The target was a DUF1018 domain-containing protein: MKKETTIKPHQIRILQTLLGKRFKDREARLHFVCSFIGRELPSTKNLTEDEFFALAQHLGYHFEMHAYFDAQNKQHLKLLSLCHELGWRDQANPKYADITRLGKWFCSSKNPFKKSLQNLTPSEVGKVNSIFQKMNEQRYERK

The starting minibinder was: SRRLRLIVRIAVVFILANPKYSEEEKEEIRRRFGEDGSRGVSNPEEIEEAIKVLEKLAPKQIKQLRKRLKQ

The predicted pose of the binder on its target:
């Protein structure tokens, strides 16, 4: 099926908000985007998901907000443990999970529920935990 | 020119938005060019000087902007 992932509607909304805070005119916004990614585009709808992440990261977007968690929620803590085991560890404090990277995952097309962690039902968190458990199992097979 | 002023505007926003630049660097850019890159660009000489200053902070971005807007 398709392997190159095109920017998704919720990602477009995030990017348009970030650009709108900095440029009031559409001409400047498109020039900024195209010069940043190094190619011509008729519209931000033509960005790839990876280009979205690079642009949003540069513009200071806080991806970790999508992975804010409840420290009293055992399922959330399990997810953080799975991320840490997978090697997704905070650069400054490696004993902690990398919540920015987890937030990017929640913002990405790989998230089947299109919701941030705090907005998932317990059943949905359980399914996310199963996804991350499988990712860990696959990583161990390669080691 | 209008194209060169646009380069200044875009480069100023690029620098001010990026957390890799220090607040001291950002304050200097705000002082010299304003938050939107509209200050200090009244004539072609000032615009070229602005681009030289901004190029020291964001050489890759200025190079891409010059290439894109040269036409």
């Amino acid at each position: 099926m398709k392997k190159e992932t095109t920017i998704k509607p919720h990602q477009i909304r995030i990017l348009q908000t970030l650009l709108g805070k900095r440029f009031k005119d559409r001409e400047a916004r498109l020039h900024f985007v195209c010069s940043f990614i190094g190619r011509e585009l008729p519209s931000t709808k033509n960005l790839t998901e990876d280009e979205f992440f690079a642009l949003a990261q540069h513009l200071g977007y806080h991806f970790e907000m999508h992975a804010y968690f409840d420290a009293q929620n055992k399922q959330h803590l399990k997810l953080l443990s799975l991320c840490h085991e997978l090697g997704w560890r905070d650069q400054a404090n490696p004993k902690y999970a990398d919540i920015t990277r987890l937030g990017k995952w929640f913002c990405s097309s790989k998230n089947p529920f299109k919701k941030s962690l705090q907005n998932l039902t317990p059943s949905e968190v359980g399914k996310v935990n199963s996804i991350f458990q499988k990712m860990n199992e696959q990583r161990y097979e390669r080691k | 020119s209008r194209r060169l002023r646009l380069i200044v505007r875009i480069a100023v926003v690029f620098i001010l938005a990026n957390p890799k630049y220090s607040e001291e660097e950002k304050e200097e850019i705000r002082r010299r060019f304003g938050e939107d890159g509209s200050r200090g660009v009244s004539n072609p000489e000032e615009i070229e000087e602005a681009i030289k200053v901004l190029e020291k902070l964001a050489p890759k971005q200025i190079k891409q902007l010059r290439k894109r807007l040269k036409q």

Every structure and binding outcome described here came from prediction rather than measurement.

## Mutant 1: Leu65→Gln

Leu65, in helix 4 of the binder, lay against the target's Ser35. According to the structural model, changing it to glutamine increased binding, and this mutant became the working design.

Gln65 packed against the target's His31 and formed a hydrogen bond with it, a polar interaction that a leucine side chain cannot offer and a likely source of the gain. Elsewhere, binder Ile10 gained packing against target Ala28, and binder Arg68 against target Glu40.

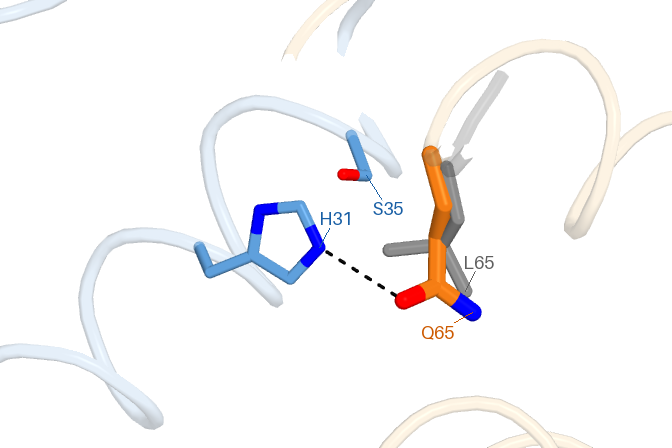
Leu65→Gln, with the old side chain in gray, the new one in orange, and target residues His31 and Ser35 in blue. The close-ups each come from a single predicted structure, whose polar contacts are dashed; a bond that most other predictions lack is treated as absent in the text.

## Mutant 2: Phe14→Tyr and Gln65→Phe

Phe14, in binder helix 1, rested against the target's Phe36 and His58 and made a backbone hydrogen bond to His58. Binder Gln65 was hydrogen-bonded to target His31. Against the working design, this mutant lost heavily on predicted affinity.

It could not be placed reliably on the target. Phenylalanine cannot keep glutamine's hydrogen bond, and tyrosine's hydroxyl may have crowded its neighbours, but the two effects could not be separated.

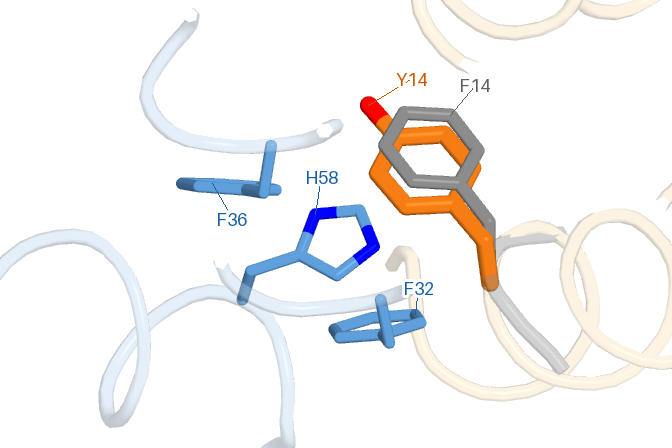
Phe14→Tyr, laid onto the earlier design's pose, with target Phe32, Phe36 and His58.

## Mutant 3: Phe14→Thr

This edit replaced only the binder ring that lay against the target's Phe36 and His58. It was predicted to make a far poorer binder than the working design.

No dependable bound structure emerged. Threonine is short and polar, and probably could not cover the aromatic surface that phenylalanine had reached.

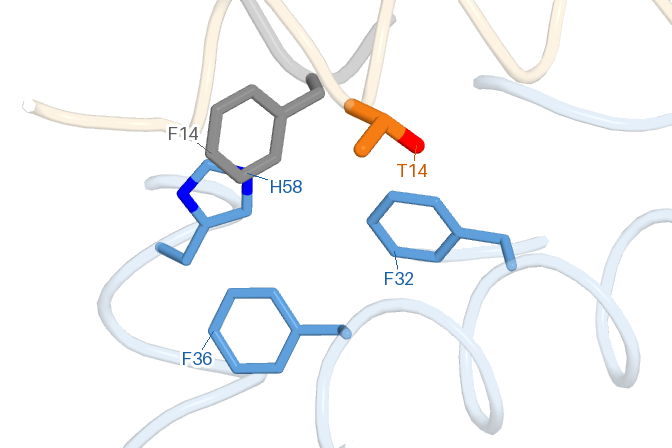
Phe14→Thr beside target Phe32, Phe36 and His58.

## Mutant 4: Arg9→Ile and Arg68→Leu

Arg9, in binder helix 1, formed a salt bridge with the target's Asp25. Arg68, in binder helix 4, packed against the target's His31, Cys34 and Glu40, with a hydrogen bond to His31 and a salt bridge to Glu40. The expectation from modelling was that these edits greatly weakened binding.

The mutant's position on the target was uncertain. Neither hydrophobic replacement can form a salt bridge, which may explain the loss, though the share due to each was unknown.

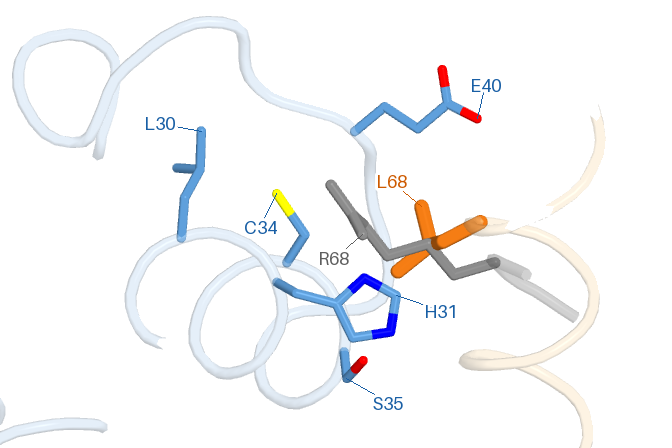
Arg68→Leu with target Leu30, His31, Cys34, Ser35 and Glu40.

## Mutant 5: Arg9→Tyr and Val13→Asp

Binder Arg9 paired with target Asp25, while Val13, one helical turn along, touched the target's Arg22 and Phe23. According to the structural model, the two edits sharply decreased binding.

There was no trustworthy complex to inspect. Tyrosine removed the positive charge facing Asp25, and aspartate brought a charge to a position that had packed against an aromatic ring. Either could have been costly.

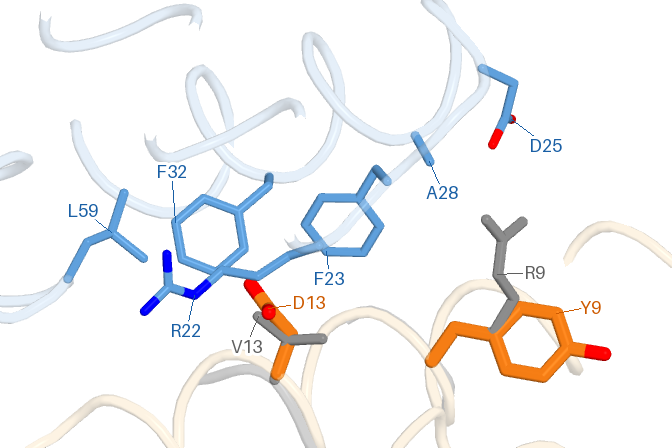
Val13→Asp and Arg9→Tyr, laid onto the earlier design's pose, near target Arg22, Phe23 and Asp25.

## Mutant 6: Arg9→Tyr

Here the binder's partner for target Asp25 was changed while its Val13 stayed in place. Against the working design, the mutant lost by a wide margin on computed affinity.

Again no reliable pose was found, probably because the salt bridge was gone. Since the tyrosine alone was enough for a large loss, the previous mutant said little about Val13→Asp.

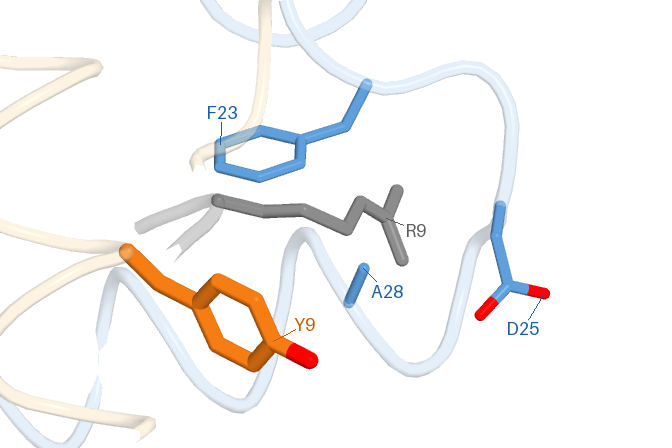
Arg9→Tyr beside target Phe23, Asp25 and Ala28.

## Mutant 7: Ala17→Ser and Arg68→Ile

Ala17, in binder helix 1, touched the target's Leu59. Binder Arg68 lay along target Cys34 and made its polar contacts with target His31 and Glu40. Together the edits were predicted to give a better binder, and both entered the working design.

Ser17 formed a hydrogen bond with target His58. Ile68 packed against the target's His31, Cys34, Ser35, Arg39 and Glu40, and binder Gln64 gained contact with target Gly38. The new packing, the new hydrogen bond or both may have outweighed the loss of arginine's polar contacts. The salt bridge to Glu40 thus appeared dispensable.

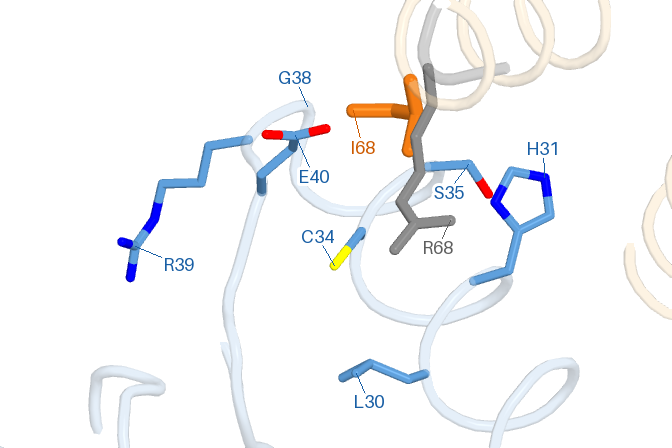
Arg68→Ile among target residues including His31, Cys34, Ser35, Arg39 and Glu40.

## Mutant 8: Ile10→Ala and Gln64→Phe

Ile10, in binder helix 1, nestled among the target's Phe23, Ala28, His31 and Phe32. Gln64, in binder helix 4, touched target Ser35 and Gly38. These edits were expected to weaken binding severely.

The prediction did not settle on a bound arrangement. Alanine probably left a hollow in a largely hydrophobic patch, although the bulky ring at position 64 may also have interfered.

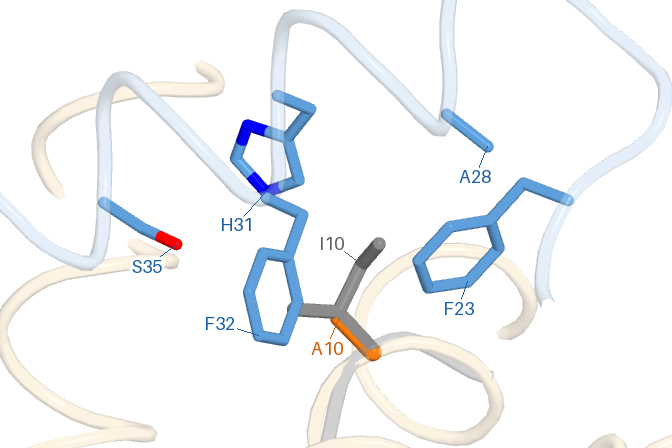
Ile10→Ala, laid onto the earlier design's pose, with target Phe23, Ala28, His31, Phe32 and Ser35.

## Mutant 9: Asn18→Ser and Gln71→Lys

Both positions lay in binder loops, where Asn18 packed against target His58 and Gln71 only grazed target Glu40. According to the structural model, the pair increased binding, and both edits were carried into the working design.

Ser18 made only marginal contact with His58, as did Lys71 with Glu40, and binder Ile68 lost its packing against Glu40. The contacts did not explain the gain, though a loose attraction between lysine and glutamate was possible.

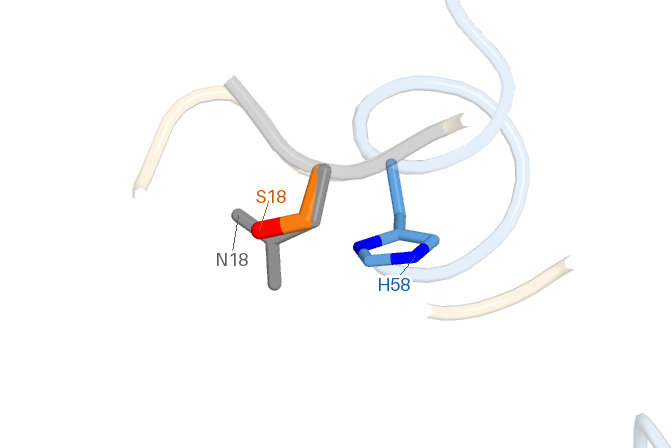
Asn18→Ser beside target His58.

## Mutant 10: Ile68→Gln

Binder Ile68 now lay against the target's His31, Cys34, Ser35 and Arg39. Compared with the working design, the glutamine mutant lost on predicted affinity.

Gln68 hydrogen-bonded to the backbone of target Cys34 and Ser35 and packed against target Cys34 and Glu40, but no longer against His31 or Arg39. Polar groups must give up water to bond at an interface, so the new bonds may not have repaid the lost packing.

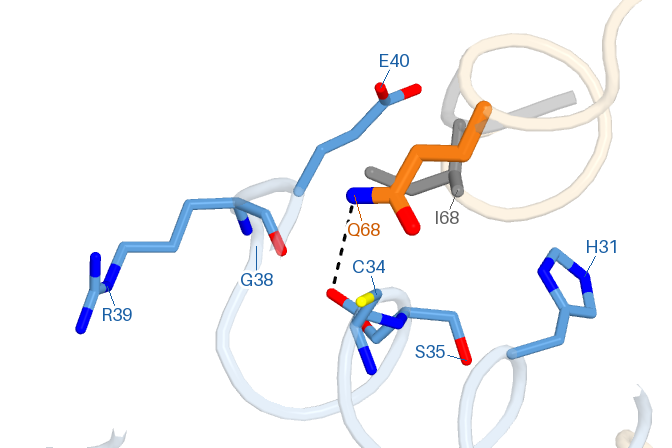
Ile68→Gln with target His31, Cys34, Ser35, Gly38, Arg39 and Glu40.

## Mutant 11: Arg9→Leu and Gln64→Ile

Binder Arg9 held the salt bridge to target Asp25, and binder Gln64 touched target Ser35 and Gly38. The edits were predicted to leave a much poorer binder than the working design.

Leu9 packed against target Phe23 in place of the salt bridge, and Ile64 kept only Ser35. The binder's Leu6, Ile10 and Ser17 also lost packing against the target's Glu27, Ala28 and Leu59, respectively. This suggested that helix 1 sat less snugly, though neither edit could be blamed alone.

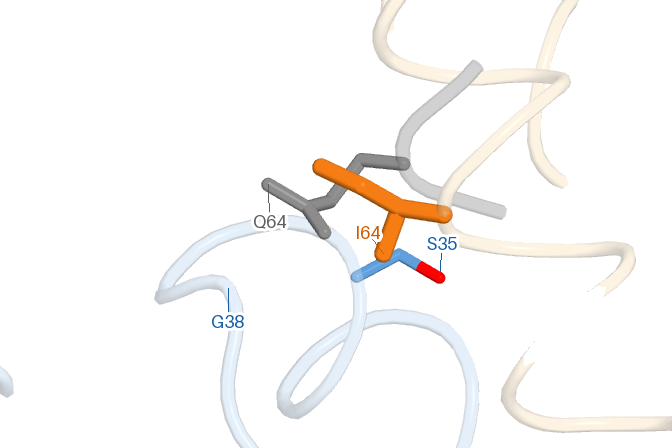
Gln64→Ile beside target Ser35 and Gly38.

## Mutant 12: Ile68→Ala

This edit cut back the binder side chain that covered the target's His31, Cys34, Ser35 and Arg39. Modelling suggested that it greatly weakened binding.

Ala68 scarcely reached target His31 and Glu40, and binder Ser17 lost its packing against target Leu59. Alanine fared worse than glutamine had, so this position seemed to need enough bulk to reach the target as well as favoring nonpolar character.

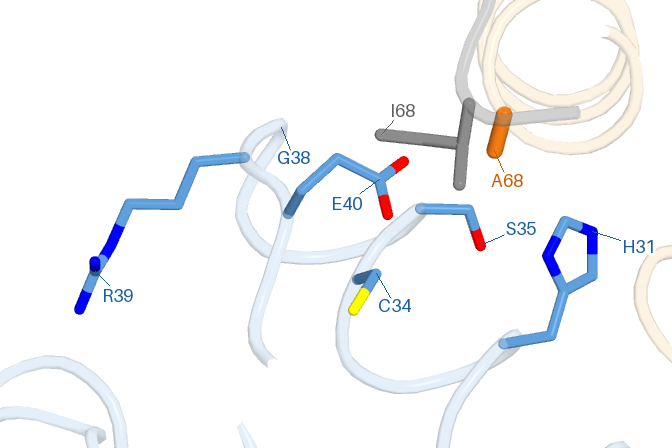
Ile68→Ala with target His31, Cys34, Ser35, Gly38, Arg39 and Glu40.

## Mutant 13: Phe14→His and Ser18→Thr

Binder Phe14 packed against the target's Phe36 and His58, while binder Ser18 just brushed His58. According to the structural model, these edits decreased binding.

His14 made only faint contact with target Phe32 and His58, without the backbone hydrogen bond, and Thr18 stayed at the fringe of His58. Binder Ser17 lost packing against target Leu59, and binder Gln61 lost its hydrogen bond to target Ser35. The smaller, more polar ring was a plausible cause, but it was not tested alone.

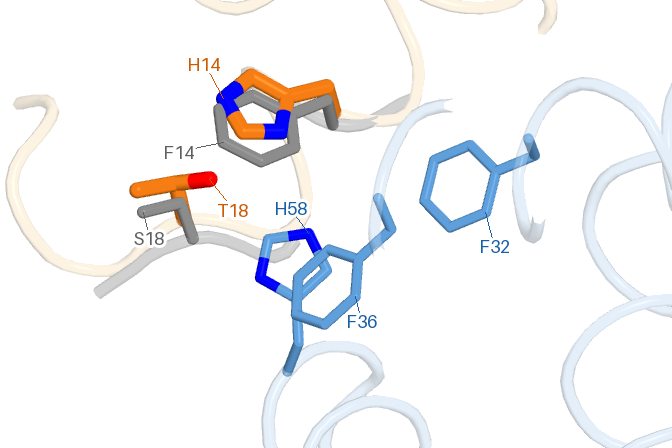
Phe14→His and Ser18→Thr near target Phe32, Phe36 and His58.

## Mutant 14: Arg9→Ala

The binder side chain that paired with target Asp25 was reduced to a methyl group. Against the working design, this mutant lost badly on modelled affinity.

Ala9 only skimmed target Phe23. Binder Leu6 and Ile10 lost packing against target Glu27 and Ala28, respectively, and binder Gln65 lost its hydrogen bond to target His31, although binder Ile68 regained target Glu40. With both small alanine and large tyrosine failing as single edits, the missing salt bridge was the likeliest common cause.

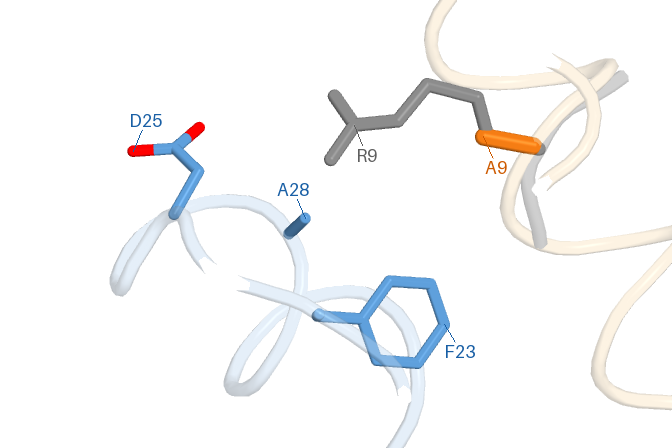
Arg9→Ala beside target Phe23, Asp25 and Ala28.

## Mutant 15: Arg9→Lys and Ile68→Arg

One edit kept a positive charge opposite target Asp25. The other restored the binder's original arginine where Ile68 touched the target's His31, Cys34, Ser35 and Arg39. The result was predicted to be a far poorer binder than the working design.

No convincing placement was obtained. Lysine may have lacked arginine's reach and hydrogen-bonding geometry, but isoleucine's packing was removed too, so lysine's own effect remained open.

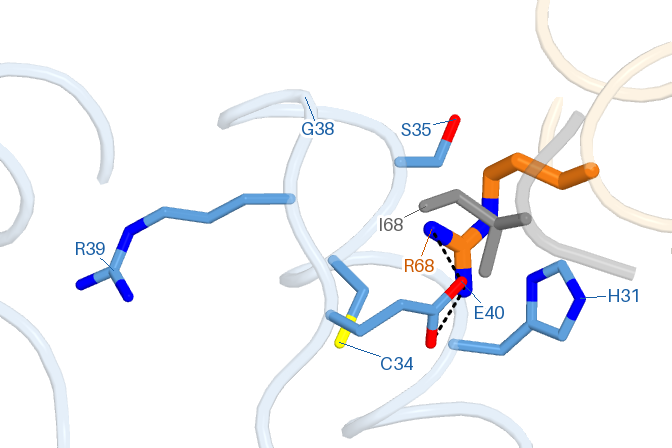
Ile68→Arg with target His31, Cys34, Ser35, Gly38, Arg39 and Glu40.

## Mutant 16: Arg9→Leu and Phe14→Arg

Both edits fell in binder helix 1, where Arg9 paired with target Asp25 and Phe14 lay against target Phe36 and His58. They were expected to weaken binding drastically.

The bound geometry could not be determined with confidence. A hydrophobic residue stood where a charge had met an acid, and a charge where a ring had met aromatic residues. Both mismatches may have contributed.

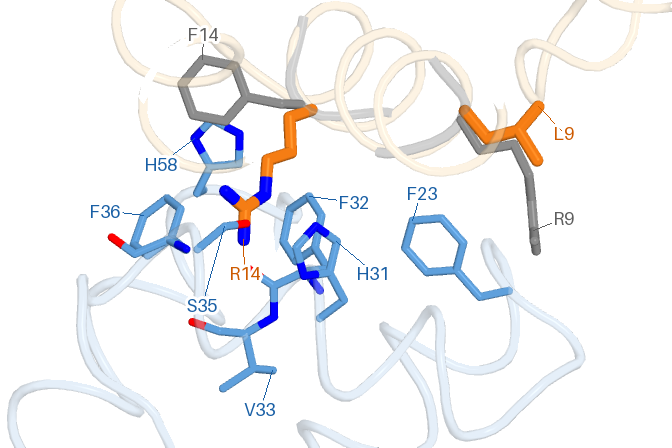
Phe14→Arg and Arg9→Leu, laid onto the earlier design's pose, near target Phe23, Phe32, Phe36 and His58.

## What the predictions favored

The best design was mutant 9, which carried Ala17→Ser, Asn18→Ser, Leu65→Gln, Arg68→Ile and Gln71→Lys. It was predicted to bind far better than the starting design, and its interface was modelled with confidence.

Its sequence was: SRRLRLIVRIAVVFILSSPKYSEEEKEEIRRRFGEDGSRGVSNPEEIEEAIKVLEKLAPKQIKQQRKILKK

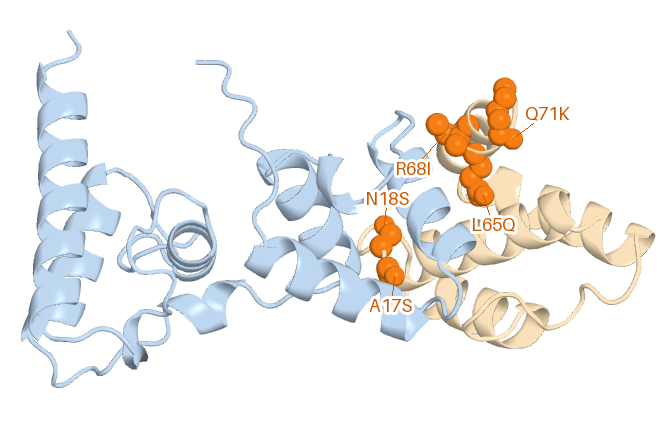
The whole final complex, with the target in pale blue, the binder in pale orange, and side chains that differ from the start as orange spheres.

In binder helix 1, the predictions favored arginine at position 9 to pair with target Asp25, and phenylalanine at 14 to lie against target Phe36 and His58. Every mutant that altered either fared worse. The binder's Leu6, Ile10 and Val13 supplied nonpolar packing around the target's Phe23, Ala28, His31 and Phe32, and binder Arg2 formed a salt bridge with target Glu27, though none of these was edited alone.

In binder helix 4, the predictions favored glutamine at 65 to hydrogen-bond with target His31, and a substantial nonpolar side chain, isoleucine, at 68 to cover target His31, Cys34, Ser35 and Arg39. Binder Gln61 and Gln64 met target Ser35, and binder Leu69 touched His31. Serines at binder positions 17 and 18 and lysine at 71 came in successful pairs, so their separate value was unknown.

The changes to avoid, on these predictions, were removing the binder's salt bridge to target Asp25, putting a smaller or more polar residue at position 14, and shrinking position 68 or trading its packing for hydrogen bonds.